Scientist: The target is a bacterial flavin reductase family protein, with the sequence MEVQVTKVTRKPTTALYPVPAVMVSCGTGARANIITLAWVGTLCSEPPLVGISVRPGRYSHELIVETGEFVINLPDAEQARWVDHCGIVSGRDEDKWAACGFTPAPAVEVRAPIIAECPVNIECRVQQTLSLGSHDLFIGQVVAVQVDEAVLDERGRIDLTRARPFAYLNGEYRQVGELLGRIGYSRVSVQP

The starting minibinder is VVSDLFDDLDVLRRWAGYLIRRHEARGGRKLPPFTPNEQEAYERLRALDPALAERLRRAVAPN

Folding the sequences together gives this model.
């Protein structure tokens, strides 16, 4: 019997890695802003729901409350420095669009702008907001998805060599590594 | 309906410039047709900077 006595027990903490790092655009007019979030996830497929966790003191929090809208913009690896910047600096203190060189562009369904340079833009309307403690969870219904055609392969799938996605791992930004398998490959019989 | 962020001429110019540079970087291939919101932003640009609006229009596929 193999015994698991070598584990180290940690105090309760947030330890779910890897996760994405996304840039959320929100607000309208001159106040439109960008915030980097790692605490983002798909919550439901029908209807398509996503969640983002935002501290109430963040500038973007009040913008999302006021408009009921946000856009999740998926960055590429060349944008990682600006992803980090947008997670550290407050939109109260600077115009992040100008500072990062990002272009606001019209969204399809929402009034909040998209980040034109990001290969994927997920347009959301807030459906519900939950107070959790240090963060509020905005549950957003996806109302449109835009994908830059330059990152699509001939089958209409996102090409990882063009899109160059990355993840956040406990203080580090890392690109996706080698292919481990495709969904369903565990059910394929293998003969020696 | 597009945001009043796109009433600002500097914002409109940055957006148009981005699209024109994409068109040029693609070897002159037309960009996809405007969405309804993009069409609205384009009309605002056309009213304020007709020369740049015409350059953008030429870069974009017709509907």
């Amino acid at each position: 019997m193999e015994v698991q006595v070598t584990k180290v027990t940690r105090k309760p903490t947030t330890a779910l890695y890897p996760v994405p790092a996304v840039m959320v655009s929100c607000g309208t007019g001159a106040r439109a802003n960008i915030i980097t979030l790692a605490w983002v996830g798909t919550l439901c497929s029908e209807p398509p729901l996503v969640g983002i966790s935002v501290r109430p003191g963040r500038y973007s929090h009040e913008l999302i409350v006021e408009t009921g809208e946000f856009v999740i913009n998926l960055p590429d690896a060349e944008q990682a420095r600006w992803v980090d910047h947008c997670g550290i600096v407050s939109g109260r203190d600077e115009d992040k669009w100008a500072a990062c060189g990002f272009t606001p562009a019209p969204a399809v369904e929402v009034r909040a702008p998209i980040i034109a340079e990001c290969p994927v833009n997920i347009e959301c309307r807030v459906q519900q907001t939950l107070s959790l403690g240090s963060h509020d969870l905005f549950i957003g219904q996806v109302v449109a998805v835009q994908v830059d055609e330059a990152v699509l392969d001939e089958r209409g799938r996102i090409d990882l060599t063009r899109a160059r996605p990355f993840a956040y791992l406990n203080g580090e930004y890392r690109q996706v590594g080698e292919l481990l398998g495709r969904i369903g490959y565990s059910r394929v019989s293998v003969q020696p | 309906v597009v945001s009043d962020l796109f009433d600002d001429l500097d914002v409109l110019r940055r957006w148009a410039g981005y699209l024109i540079r994409r068109h040029e970087a693609r070897g002159g291939r037309k960009l996809p047709p405007f969405t309804p919101n993009e069409q609205e932003a384009y009309e605002r640009l056309r009213a304020l900077d007709p020369a740049l609006a015409e350059r953008l229009r030429r870069a974009v596929a017709p509907n």

Colleague: All structures and binding outcomes here come from a prediction model, not from measurement.

Scientist: The first trial makes R14Q and E38L in the binder. R14, in helix 1, only grazes target W97, A98 and T103, while E38, in helix 2, rests on P106. What happens?

Colleague: The pair is predicted to weaken binding greatly, so the starting design remains the current lead. The variant has no reliable placement on the target. Each edit removes a charge, and either could be responsible.

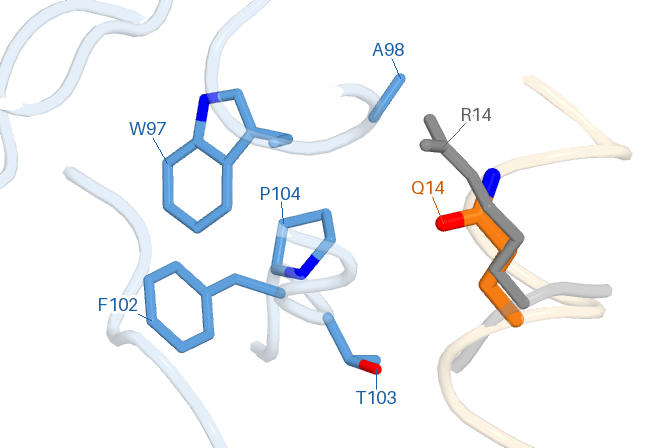
Binder edit R14Q near target W97, A98 and T103, with the old side chain gray, the new one orange and target residues blue. Dashes in these pictures mark polar contacts in a single prediction; some don't hold up in repeat predictions, and the text doesn't count them.

Scientist: What about D4E? Binder D4, in the N-terminal loop, hydrogen-bonds to the backbone of target G29.

Colleague: That is predicted to be beneficial, and it becomes the current lead. E4 lies against G29 and forms a salt bridge with target R111, although binder S3 loses its hydrogen bond to G29. The extra methylene probably brings the carboxylate within reach of the arginine.

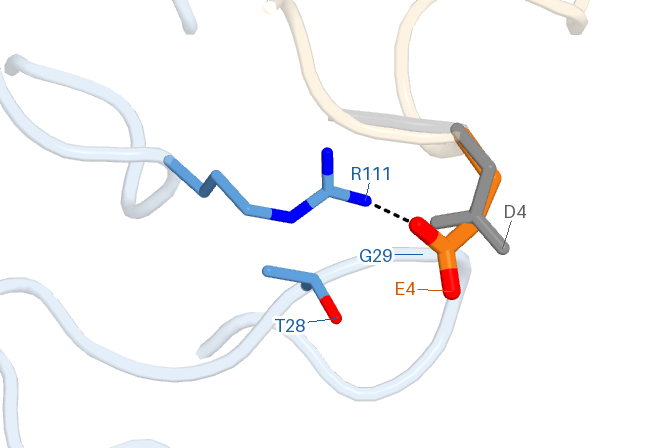
D4E beside target T28, G29 and R111.

Scientist: Next come R26K and E38F. Binder R26, in helix 1, forms a salt bridge with target E149, and E38 sits against P106.

Colleague: Predicted binding weakens, so neither is kept. F38 still meets P106, but K26 only brushes target E149 and A150. Lysine keeps the charge yet may lack the reach to hold the bridge. Contacts shift elsewhere too, so the cause is uncertain.

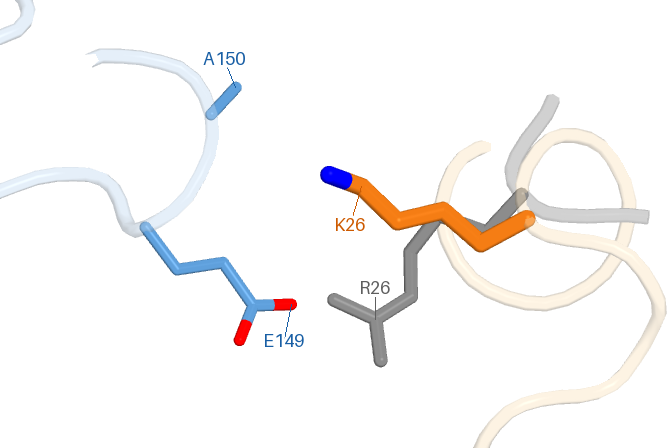
R26K near target E149 and A150.

Scientist: And E4Y with Y18M? Binder E4 contacts target G29 and R111. Y18, in helix 1, lies against target T103, A116 and E117 and hydrogen-bonds to the A116 backbone.

Colleague: Together they are predicted to be deleterious and are dropped. Y4 touches R111 but cannot form a salt bridge. M18 keeps T103 and A116 while losing E117 and the hydrogen bond. Either polar loss could matter.

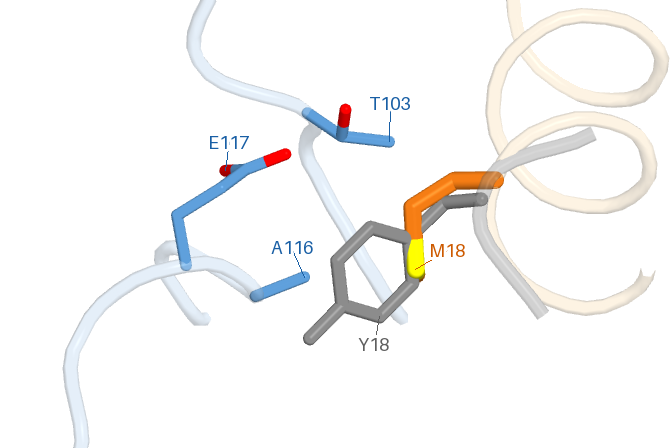
Y18M against target T103, A116 and E117.

Scientist: Suppose we pair Y18F with S3H. Binder Y18 has those same contacts, and S3, in the loop, nestles against target T28 and R111.

Colleague: The model predicts much weaker binding, and the current lead stays. F18 preserves the packing but has no hydroxyl to offer the A116 backbone. H3 keeps R111 and loses T28. The hydroxyl may be important, though a bulkier residue 3 could also explain the drop.

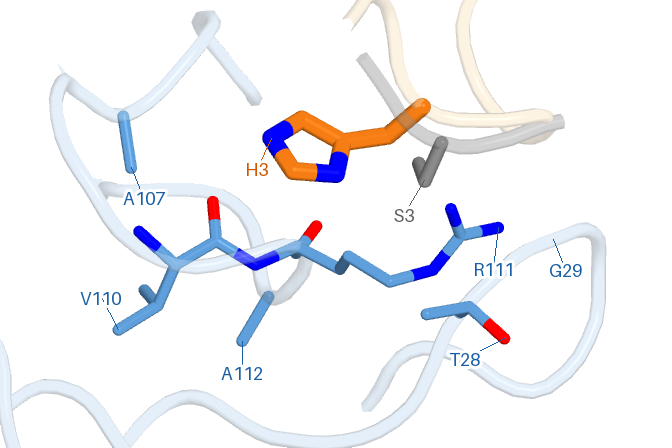
S3H near target T28, G29 and R111.

Scientist: How do R14S and N37V fare? In the current lead, binder R14 hydrogen-bonds to the backbone of target W97 and F102. N37, in helix 2, does likewise with A107 and V108.

Colleague: They are predicted to be strongly deleterious and are discarded. No trustworthy bound arrangement emerges. Serine is probably too short to replace arginine, and valine's side chain cannot hydrogen-bond, so both backbone attachments may suffer.

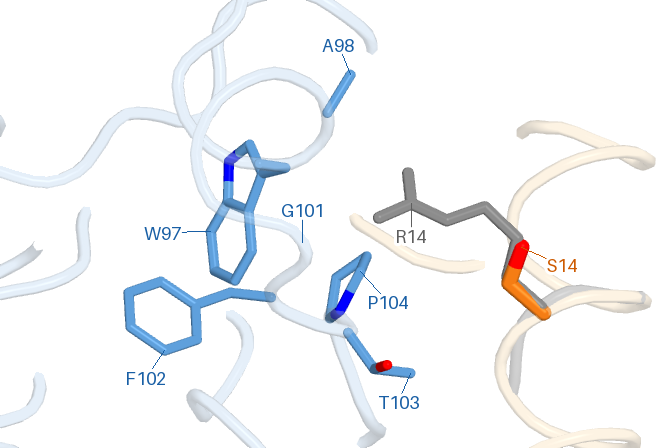
R14S overlaid on the earlier design's pose, near target W97, F102 and T103.

Scientist: Take F6W alone. Binder F6, in the loop, covers target P104, A105 and P106.

Colleague: It is predicted to be neutral, so F6 stays. W6 covers the same stretch, while binder V2 loses touch with P106. This proline-rich patch seems to accept either aromatic ring.

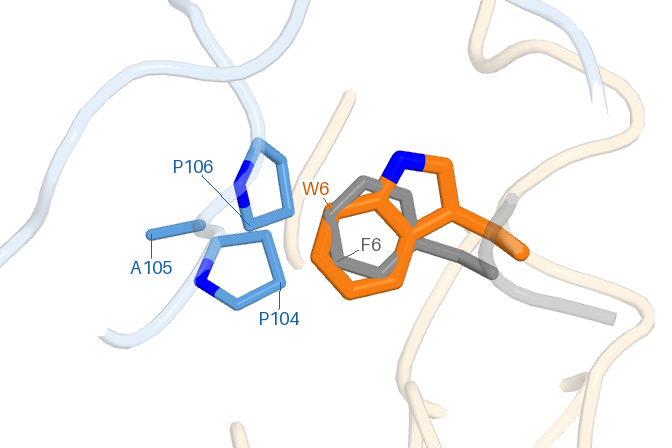
F6W against target P104, A105 and P106.

Scientist: Then what of F6S with Y18Q? Binder F6 lies on that patch, and Y18 on target T103, A116 and E117.

Colleague: A large loss of binding is predicted, and neither edit is carried forward. The model cannot place this variant with confidence. Replacing both rings with smaller polar groups plausibly removes too much packing surface.

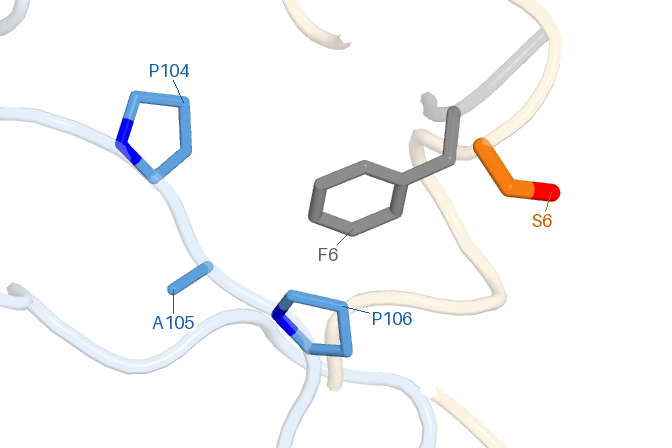
F6S overlaid on the earlier design's pose, beside target P104, A105 and P106.

Scientist: Now E4D and R58A. Binder E4 touches target G29 and pairs with R111. R58, in helix 3, has no lasting contact with the target.

Colleague: This is predicted to weaken binding, leaving the current lead in place. D4 regains its hydrogen bond to G29 but gives up the salt bridge, and A58 stays clear of the target. That fits the earlier preference for glutamate, although R58A may contribute.

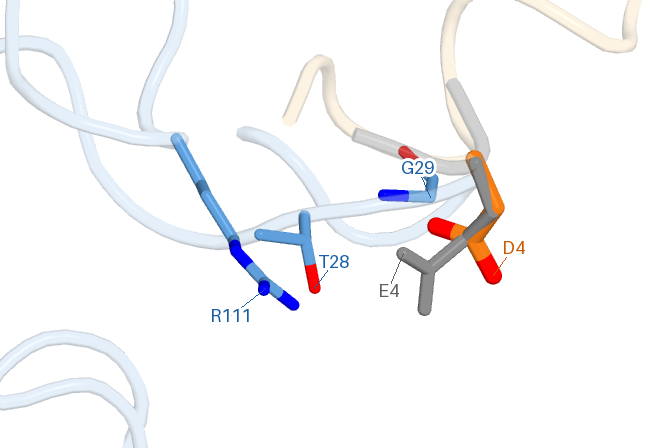
E4D beside target T28, G29 and R111.

Scientist: What if E4A accompanies F6L? Again, binder E4 meets target G29 and R111, and F6 spans P104 to P106.

Colleague: The combination is predicted to be highly deleterious and is set aside. A4 scarcely reaches G29, and L6 retains only P106. Binder V2 and S3 also lose packing, suggesting that the smaller side chains loosen the whole loop's hold.

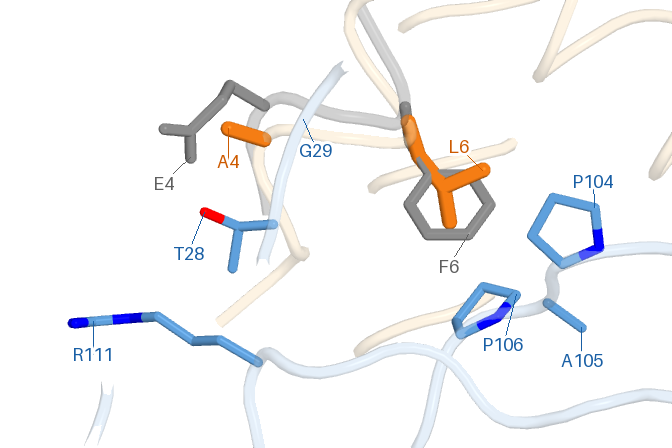
F6L and E4A near target G29, P104, P106 and R111.

Scientist: Another trial combines F6W with R14D. Binder F6 sits on the proline patch, and R14 bonds to the backbone of target W97 and F102.

Colleague: Binding is predicted to weaken sharply, so the current lead holds. The variant finds no dependable position. Since F6W alone is neutral, R14D is the likely cause. Aspartate is short and negative, and cannot donate hydrogen bonds to backbone carbonyls as arginine can.

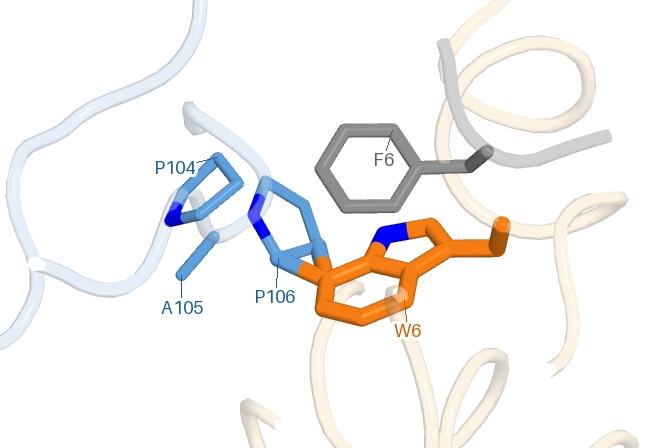
F6W near target P104, A105 and P106.

Scientist: Consider D7N and G17A. Neither binder D7, in the loop, nor G17, in helix 1, touches the target consistently.

Colleague: They are predicted to strengthen binding, and both join the current lead. Neither new residue makes a steady contact. Elsewhere, binder E4 gains a backbone-to-backbone hydrogen bond with target T28, and V1 replaces S3 against R111. Alanine may stabilize the helix, or removing a charge may settle the loop, but the contacts don't establish why.

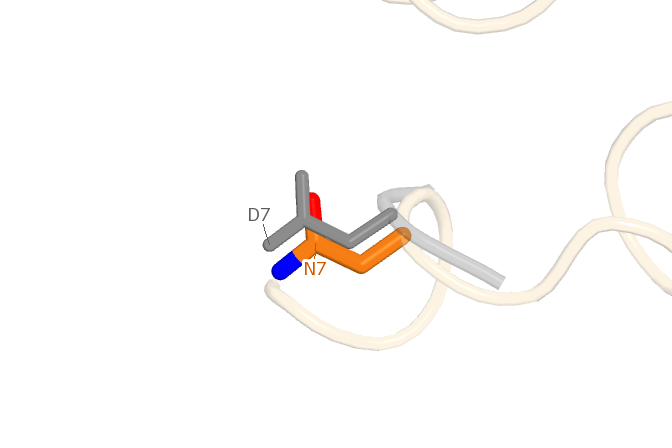
D7N, with no target residue close enough to be drawn.

Scientist: What do S3Q and Y18L do? Binder S3 now packs against target T28 and bonds to its backbone. Y18 still engages T103, A116 and E117.

Colleague: They are predicted to weaken binding severely and are not retained. Q3 turns toward target R111 and the V110 backbone, while L18 keeps only T103. Binder E4 loses its bond to T28, and R22 swaps its salt bridge with target D148 for a hydrogen bond to A116. Both regions seem disturbed, so blame cannot be assigned.

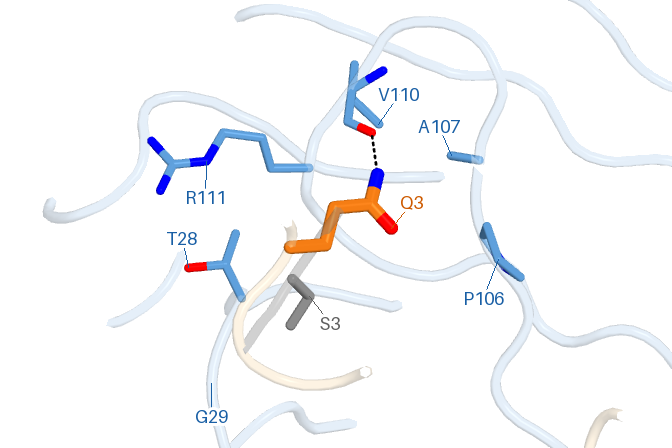
S3Q near target T28, V110 and R111.

Scientist: How about F6W with D8N? Binder F6 now touches target P113 as well as P104 to P106, while D8 has no stable contact.

Colleague: This pair is predicted to be beneficial and gives the new current lead. W6 covers P104 to P106 without P113, and N8 stays off the target. The contacts don't explain the gain. F6W was neutral earlier, which hints at D8N, perhaps through reduced negative charge. However, the surrounding design has changed, so the credit is uncertain.

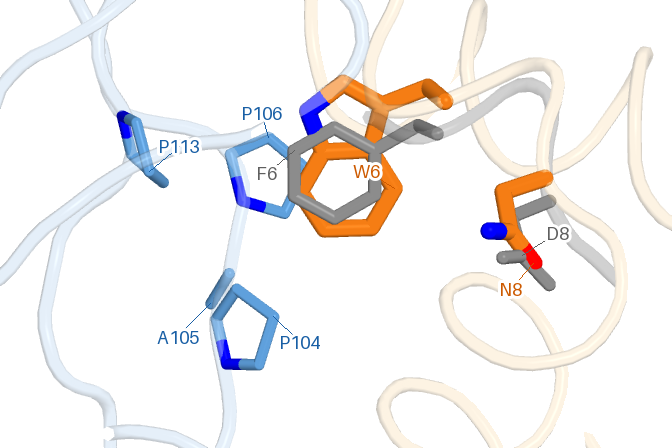
F6W beside target P104, A105, P106 and P113.

Scientist: Next are V11I and N37T. Binder V11, in helix 1, just skims target P104, and N37 hydrogen-bonds to the A107 and V108 backbone.

Colleague: The prediction is strongly deleterious, and both are left out. I11 does pack against P104, while T37 keeps the A107 bond but merely touches V108. Binder E4 and L5 also lose their backbone bonds to target T28 and G29. Added bulk may displace the loop, or threonine may be a poor substitute for the amide.

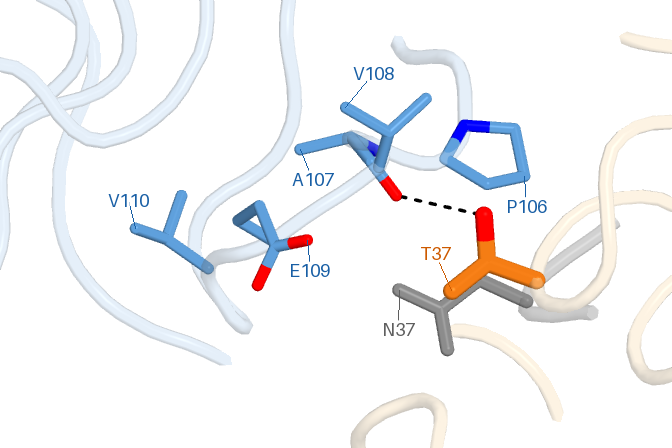
N37T near target A107 and V108.

Scientist: And L5Y with V11L? Binder L5, in the loop, makes a backbone-to-backbone bond with target G29 and leans on P113. V11 hardly touches P104.

Colleague: These are predicted to weaken binding substantially, so the current lead stands. Y5 contacts T28, G29 and P113, and L11 reaches G29. Yet the backbone bonds from binder residues 4 and 5 disappear. The larger side chains probably crowd the loop out of alignment.

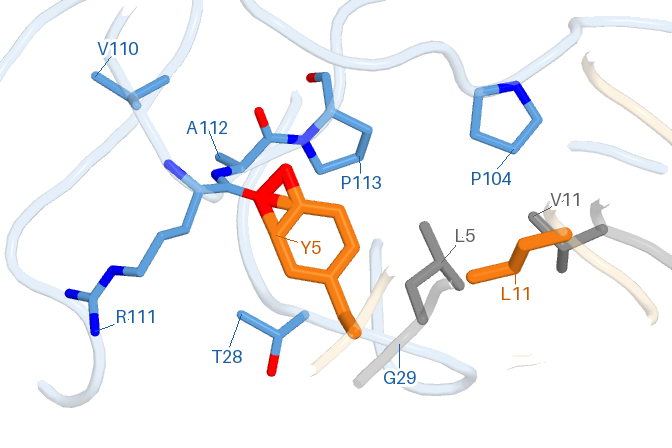
L5Y and V11L near target T28, G29, P104 and P113.

Scientist: Which design is best overall?

Colleague: The one carrying D4E, F6W, D7N, D8N and G17A. It is predicted to bind far more strongly than the start, with a confidently modelled interface. Its sequence is VVSELWNNLDVLRRWAAYLIRRHEARGGRKLPPFTPNEQEAYERLRALDPALAERLRRAVAPN

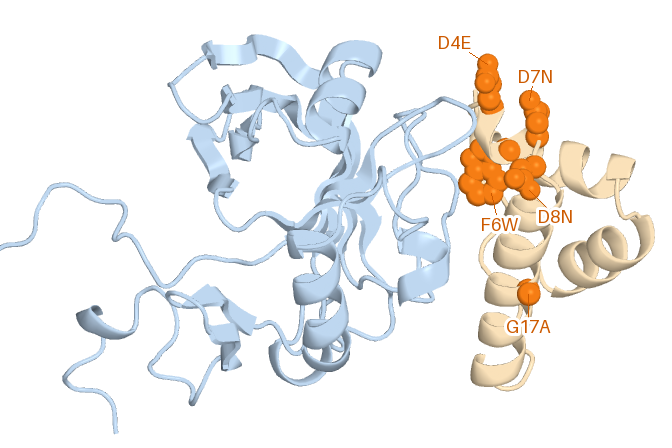
The final complex, with the target pale blue, the binder pale orange and side chains that differ from the start as orange spheres.

Scientist: So what does this target want from a binder?

Colleague: The predictions favor a binder that fits closely along its loops and hydrogen-bonds to their exposed backbone. Binder S3 rests on target T28, the backbones of E4 and L5 pair with T28 and G29, and L5 touches P113. Glutamate is favored at position 4, although its salt bridge with R111 does not appear in the final interface. Position 6 suits phenylalanine or tryptophan over target P104 to P106, with binder W15 and E38 also meeting P106.

Side chains that donate hydrogen bonds to the target backbone are favored too: binder R14 to F102, Y18 to A116, and N37 to A107 and V108. Binder R22 and R26 supply positive charges for target D148 and E149. Away from the interface, the predictions favor N7, N8 and A17, for reasons that remain unclear.

They argue against replacing R14, Y18 or N37, putting a nonaromatic residue at position 6, or adding bulk at 3, 5 or 11. Most of that evidence comes from paired edits, so the individual preferences remain inferences.